Designing a minibinder for Replication factor A protein 3

Target, Replication factor A protein 3 from Palpitomonas bilix (possibly one domain of it): MNSRRVSAQEVKTGAVGVGQQVTFVGRVASVNEGSAVFEDANKETLAVWAGLGTNYTAGTVFEVVGAVMEDRSIKESRCISFGEDFDLENYGSTLKLLKAKGSEIM

Starting binder, 70 residues: EEEEVEIEEVDEEATVEELRRRYGLDYEAVAESDNRYTLFLGRKDGKRIAVNARKSPDGLTYKVLQVIRR

Folding the sequences together gives this model.
Amino acid sequence: MNSRRVSAQEVKTGAVGVGQQVTFVGRVASVNEGSAVFEDANKETLAVWAGLGTNYTAGTVFEVVGAVMEDRSIKESRCISFGEDFDLENYGSTLKLLKAKGSEIM
Amino acid sequence: EEEEVEIEEVDEEATVEELRRRYGLDYEAVAESDNRYTLFLGRKDGKRIAVNARKSPDGLTYKVLQVIRR
Repeated sequence: MNSRRVSAQEVKTGAVGVGQQVTFVGRVASVNEGSAVFEDANKETLAVWAGLGTNYTAGTVFEVVGAVMEDRSIKESRCISFGEDFDLENYGSTLKLLKAKGSEIM
Repeated sequence: EEEEVEIEEVDEEATVEELRRRYGLDYEAVAESDNRYTLFLGRKDGKRIAVNARKSPDGLTYKVLQVIRR
């Protein structure tokens, strides 16, 4: 099953359905018990619920794969840390460019 | 204005290490469910670099689709 790369806005506005598996990339803005608020390349925020054993760290960029929840958050099933120095702006602008040109992407 | 973003389509097949060295790549953005396409990101000579590539069936090399420089 392909996991669509999505922005925080797409999740929050309902452009993707509840229960859909998505891939989201963002920087942790704040950490709560069992969850974190992420900020994506477009400066939009999104709540993400941690999977078993996951610890989010403020300032770190993660690639999160998870399901869209009824409250328009993501329940993480797996994630990969890209560190604090990951160029989120390059990621976001590149995806927009490639989508606009109709290029095949993840 | 057009010079700030350069898109080069190349016919190149290389390993991750060859791409990393050639383009100054630091990270790859890959969802496990979409492991056929990989977006590599990096910096070289003060510019941001992105490489969009398709993973070869054996998983050892990548066929580059675009190199984007800004």

The target site includes a helical stretch from Glu89 to Lys101, the loop before it (Phe86, Asp87), strand residues such as Val25 and Phe82, and both ends of the chain. The binder meets it mainly with its strands. Structures and outcomes alike come from computation, not from an assay. Each variant is made from the baseline, the best design so far, and compared with it.

1. What does A50P do in the binder's fifth strand? Result: The variant is a far poorer predicted binder. Ala50 rests against target Thr94, whereas the proline version cannot be placed reliably. Proline lacks a backbone NH and restricts the chain, so it probably disturbs the strand.

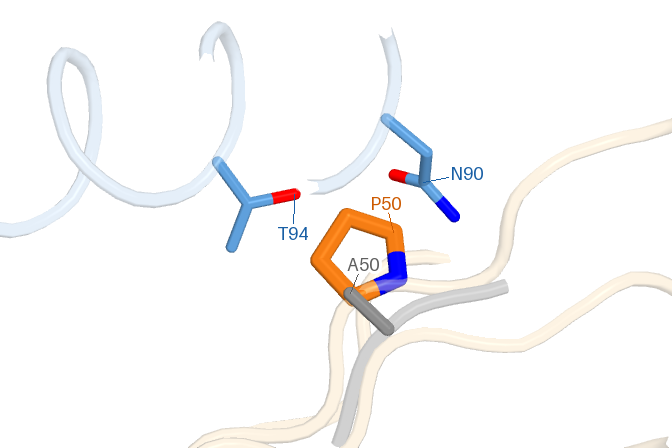
A50P near target Asn90 and Thr94, with the variant laid onto the earlier pose; close-ups show old side chains in gray, new ones in orange and target residues in blue. These views use one predicted model apiece and draw its polar contacts as dashes; only those that persist from model to model count as bonds in the text.

2. How does I49W, one position earlier, fare? Result: Predicted binding is about the same, and the baseline stays. Both residues hydrogen-bond to target Asn90 through their backbone, which may explain why side-chain size matters little here.

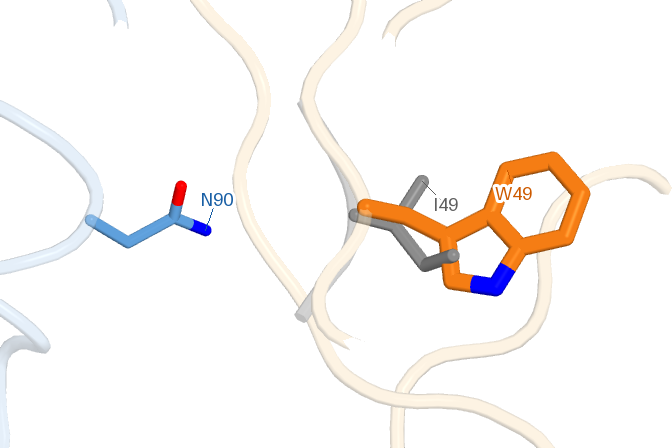
I49W beside target Asn90.

3. What follows from R70S at the end of the binder? Result: This is a poorer predicted binder. Arg70 hydrogen-bonds to target Asn90, Ser93 and Thr94, and with serine the pose becomes uncertain. Serine may be too short to reach the helix.

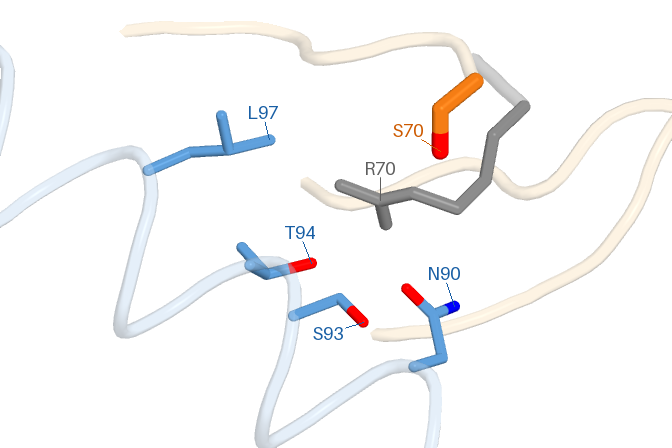
R70S with target Asn90, Ser93, Thr94 and Leu97.

4. What about A29S/A31E, in the third strand and the loop after it? Result: The pair makes a poorer predicted binder. Ala29 contacts target Tyr91 and Arg5, and Ala31 meets target Thr23; their replacements only graze the target. Added polarity may suit this patch badly, though neither edit is tested alone.

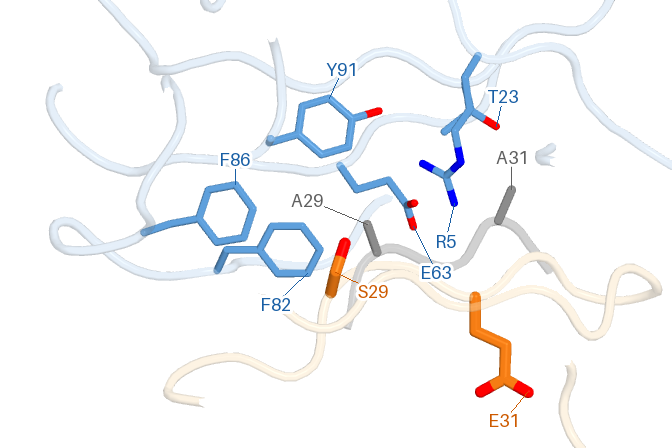
A29S/A31E with target Arg5, Thr23, Glu63, Phe82, Phe86 and Tyr91.

5. How does V30L/R48K compare? Result: It is an equivalent predicted binder and is set aside. In the fifth strand, Lys48 preserves arginine's salt bridges to target Asp87 and Glu89, suggesting that either positive side chain serves. Leu30 loses valine's backbone hydrogen bond to target Glu63 without evident cost.

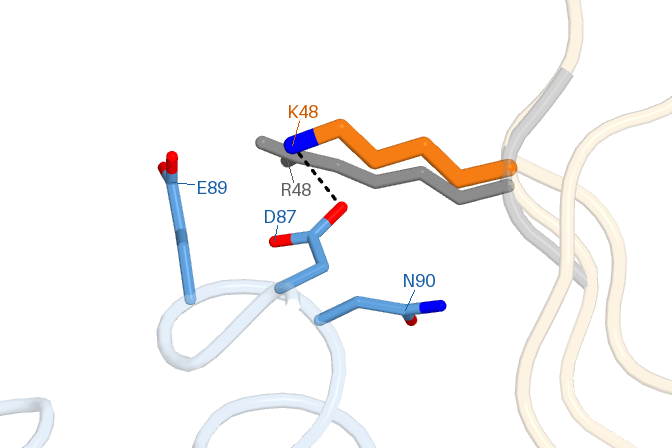
R48K with target Asp87, Glu89 and Asn90.

6. What does R43K change in the fourth strand? Result: The prediction hardly moves, so Arg43 stays. Its salt bridge to target Asp87 disappears and lysine finds no lasting partner. The bridge seems dispensable, perhaps because binder Arg48 also pairs with Asp87.

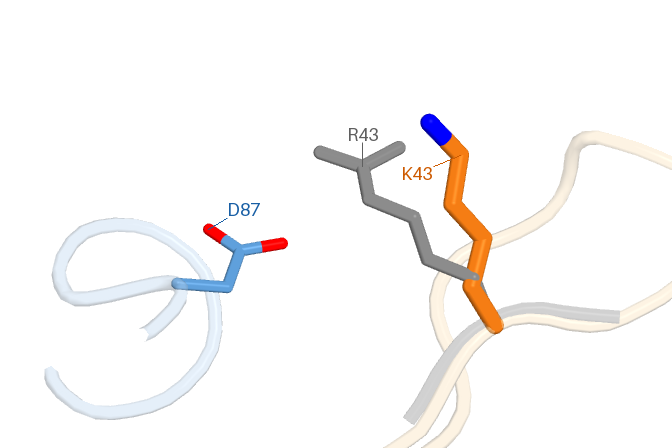
R43K near target Asp87.

7. How does L41F, in the same strand, perform? Result: The variant is a better predicted binder and becomes the baseline. Leu41 contacts target Phe86 and Tyr91; phenylalanine keeps both and adds Asn90 and Thr94. The broad ring probably covers this partly aromatic surface more fully, although a few contacts elsewhere fade.

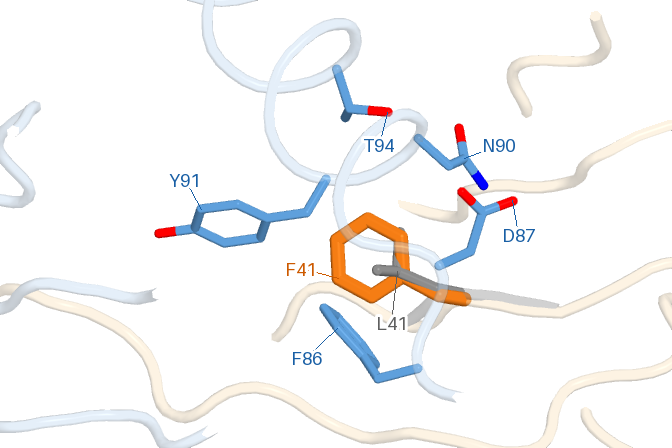
L41F among target Phe86, Asp87, Asn90, Tyr91 and Thr94.

8. What happens with E32D/F41I? Result: It is a comparable predicted binder, and the baseline stands. In the loop, Glu32 only brushes the target and Asp32 has no stable contact. Ile41 retains target Phe86, Asn90 and Tyr91 but loses Thr94, which binder Leu39 picks up. An aromatic ring therefore seems optional at 41.

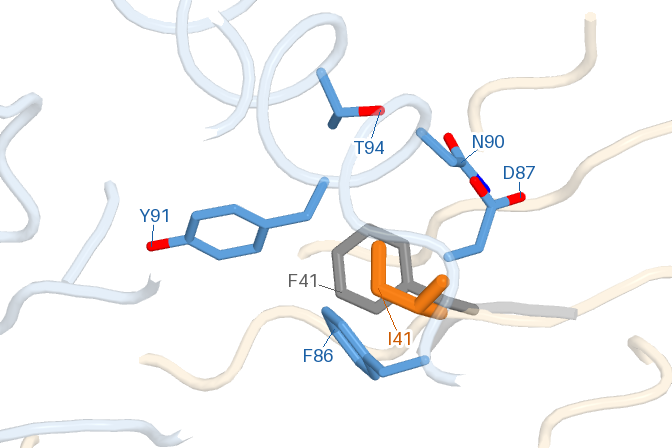
F41I among target Phe86, Asp87, Asn90, Tyr91 and Thr94.

9. What does R70S do with Phe41 in place? Result: It gives a poorer predicted binder. Arg70 hydrogen-bonds to target Asn90 and Thr94 and lies against Ser93, while serine holds none of these. Insufficient reach is again a plausible cause.

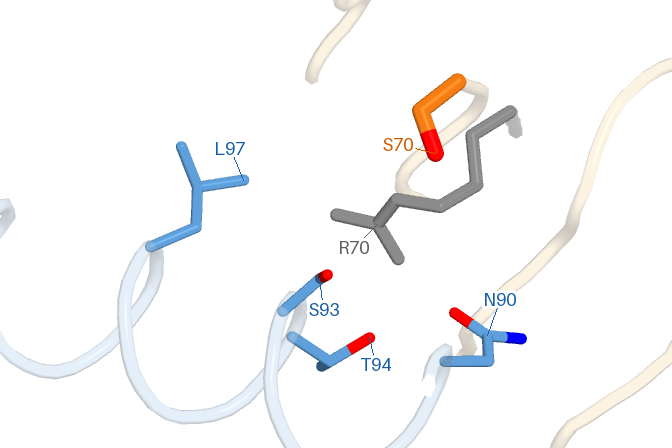
R70S facing target Asn90, Ser93, Thr94 and Leu97.

10. And R70L? Result: The leucine variant is a much poorer predicted binder, with no dependable pose. Leucine's side chain cannot supply the hydrogen bonds that arginine makes, so this part of the target helix seems to need a polar partner.

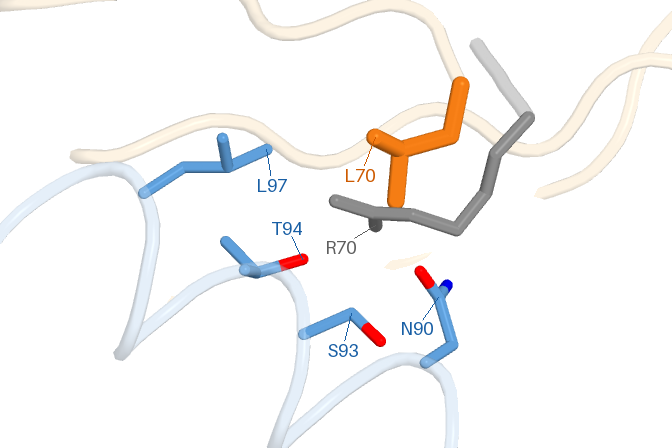
R70L with target Asn90, Ser93, Thr94 and Leu97.

11. How does E32D/L39Y turn out? Result: A poorer predicted binder emerges. Leu39, in the fourth strand, lightly touches target Leu95 and Leu98, whereas Tyr39 and Asp32 only skim target Arg5. Binder Asn52 also loses target Leu98. Since E32D appeared in the neutral variant 8, the bulkier, more polar tyrosine is the likelier cause, though it is not isolated.

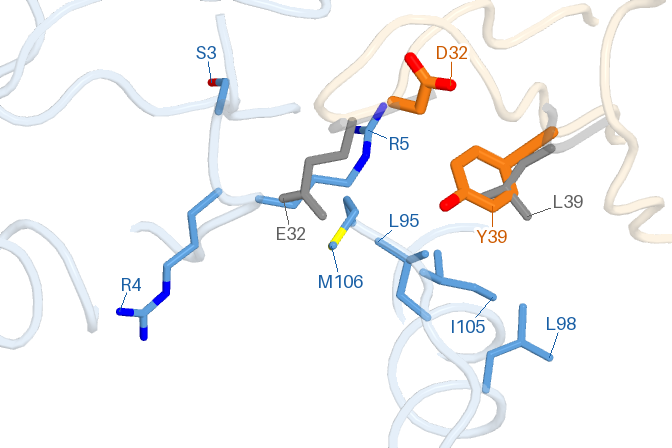
E32D/L39Y with target Ser3, Arg4, Arg5, Leu95, Leu98, Ile105 and Met106.

12. What is the effect of A50K? Result: This is a far poorer predicted binder. Alanine's contact with target Thr94 gives way to an unreliable pose. A long, charged side chain probably finds no room where a methyl group sits against the helix.

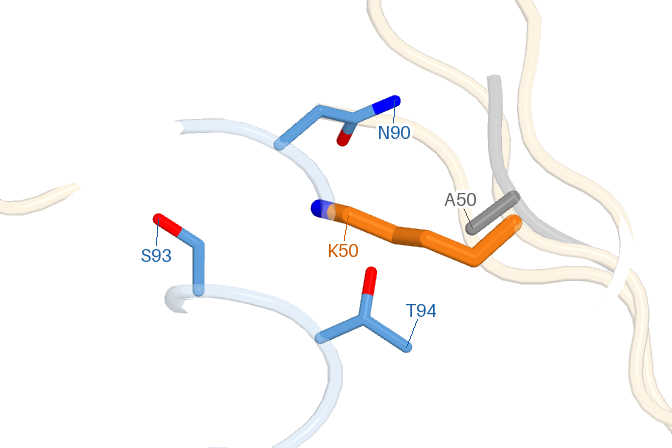
A50K near target Asn90, Ser93 and Thr94.

13. What does A29M do in the third strand? Result: It yields a better predicted binder, which takes over as the baseline. Ala29 now contacts only target Phe82, while methionine reaches Arg5, Val25, Phe82, Phe86 and Tyr91. Its flexible, nonpolar chain appears to fill a largely hydrophobic hollow that alanine leaves open.

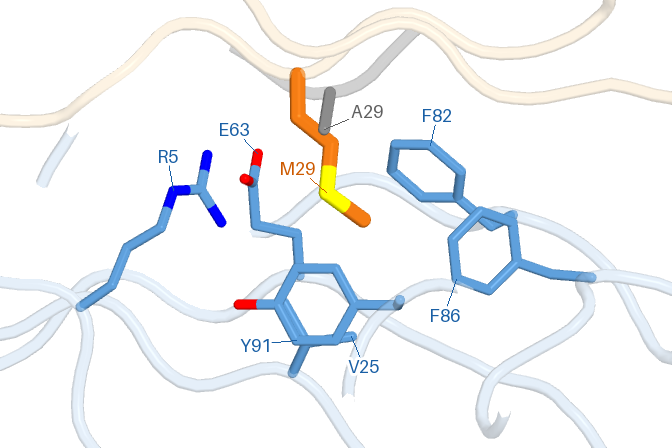
A29M with target Arg5, Val25, Glu63, Phe82, Phe86 and Tyr91.

14. How does S33Q/N52Y compare? Result: Predicted binding is essentially unchanged, and neither edit is kept. In the fifth strand, Tyr52 meets target Leu98 just as asparagine does. In the loop, Gln33, like serine, only brushes the start of the target chain.

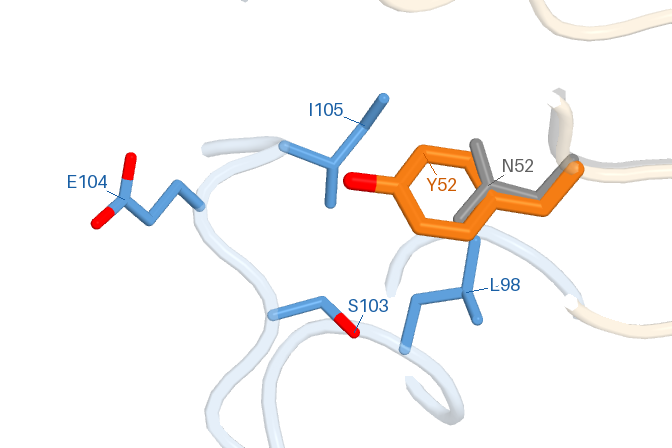
N52Y with target Leu98, Ser103, Glu104 and Ile105.

15. What about S33Q alone? Result: It is a similar predicted binder, so the baseline holds. Serine grazes target Asn2, and glutamine grazes Met1 and Asn2. The extra length finds no firm partner in this setting.

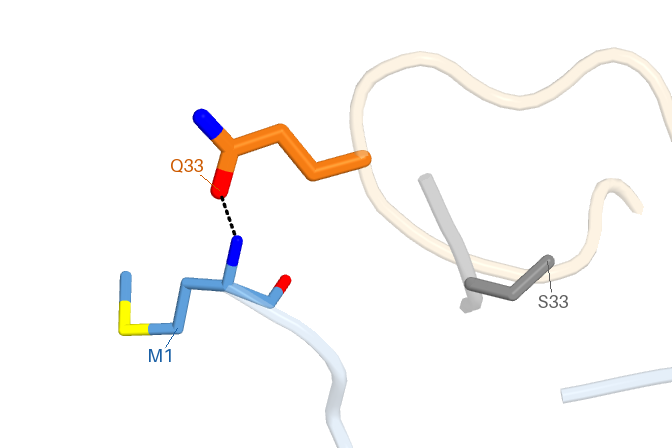
S33Q near target Met1, with the old binder laid onto the new pose.

16. And E32A/S33Q? Result: Together they make a better predicted binder, and both enter the baseline. Ala32 keeps glutamate's contact with target Ser3. Gln33 now lies against target Arg4 and Ile105, hydrogen-bonds to the Glu104 backbone, and forms a backbone-to-backbone bond with Ile105. Because S33Q alone is neutral, the gain depends on E32A, by itself or in combination. Removing a charged side chain may let the loop settle closer.

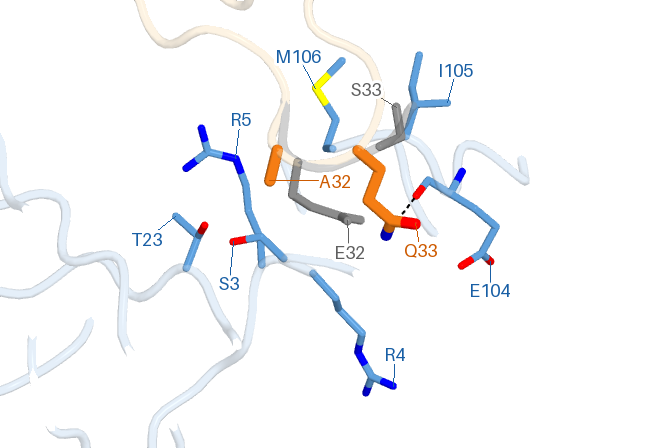
E32A/S33Q with target Ser3, Arg4, Arg5, Thr23, Glu104, Ile105 and Met106.

17. What comes of A32S/R70T? Result: The outcome is a poorer predicted binder. Position 32 trades target Ser3 for Met106, and Thr70 loses arginine's hold on target Asn90, Ser93 and Thr94. This echoes the short serine at 70, although A32S may contribute.

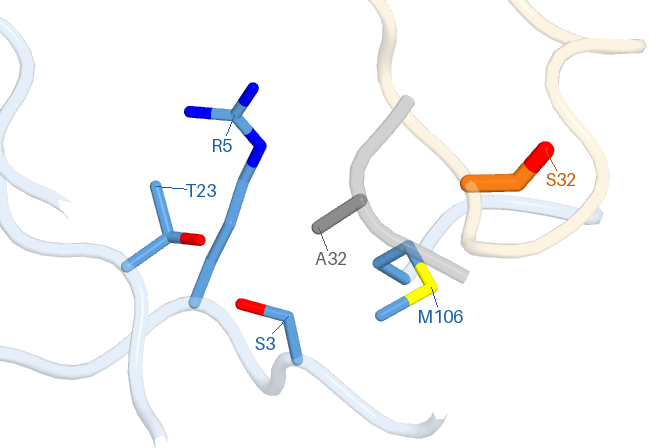
A32S with target Ser3, Arg5, Thr23 and Met106.

18. How does I49V/R70Q fare? Result: The variant is a better predicted binder and is carried forward. Val49 keeps the backbone bond to target Asn90. Gln70 replaces arginine's bonds to target Asn90 and Thr94 with one to Ser93, so length and polarity seem to suffice without charge. Elsewhere, binder Tyr37 gains a hydrogen bond to target Glu104, but it does so in variant 17 too. The contacts do not clearly explain the gain, and neither edit can be credited alone.

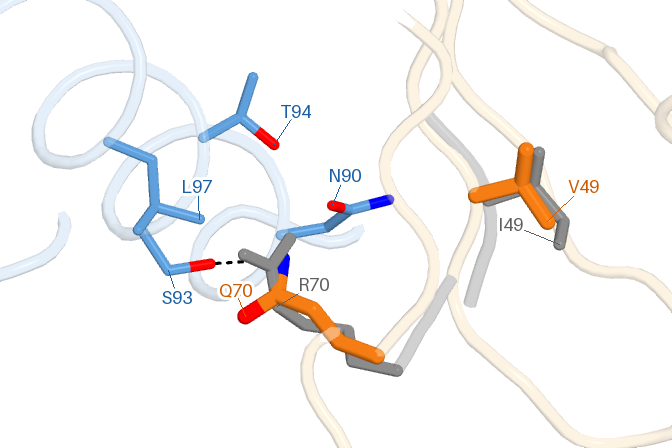
I49V/R70Q with target Asn90, Ser93, Thr94 and Leu97.

19. What does V5M/M29E do? Result: It produces a much poorer predicted binder. In the binder's opening loop, Met5 keeps valine's contact with target Leu97. Glu29 abandons target Val25, Phe86 and Tyr91 and scarcely reaches Phe82. Placing a charge in this nonpolar hollow is the probable cause, though V5M is not tested separately.

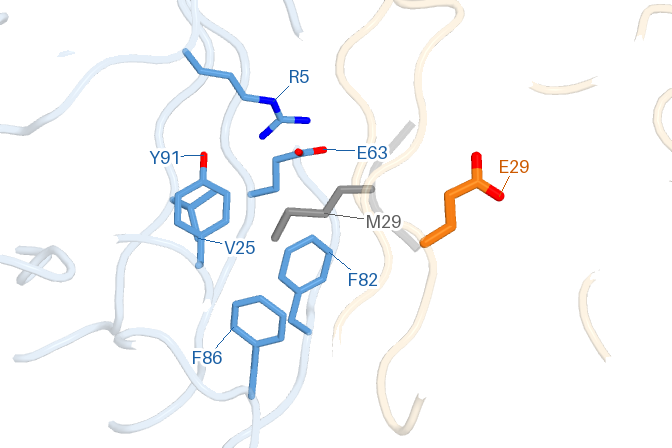
M29E with target Arg5, Val25, Glu63, Phe82, Phe86 and Tyr91.

The best design overall is variant 18, which carries A29M/E32A/S33Q/L41F/I49V/R70Q. It is a far better predicted binder than the start, and its modelled interface is confident.

Final binder: EEEEVEIEEVDEEATVEELRRRYGLDYEMVAAQDNRYTLFFGRKDGKRVAVNARKSPDGLTYKVLQVIRQ

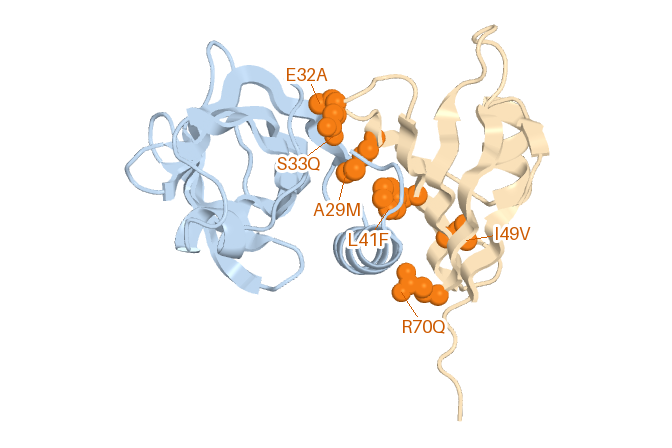
The whole final complex, with the target in pale blue, the binder in pale orange and the side chains that differ from the start as orange spheres.

What does this target want from a binder? The predictions favor nonpolar side chains over target Val25, Phe82, Phe86 and Tyr91: methionine at binder position 29 and phenylalanine, or perhaps isoleucine, at 41, supported by Tyr27. Against the target helix, they favor a small alanine at binder position 50 and a long polar residue, glutamine or arginine, at 70. Position 49 bonds through its backbone and tolerates varied nonpolar side chains, while arginine or lysine at 48 complements target Asp87 and Glu89. Binder Ala32 with Gln33 suits the loop facing the target's chain ends, where Gln33 finally rests against target Asn2 and Met106.

The predictions disfavor proline or lysine at binder position 50 and short or nonpolar side chains at 70. With less certainty, since these edits come in pairs, they also argue against serine or glutamate at 29, glutamate at 31 and tyrosine at 39.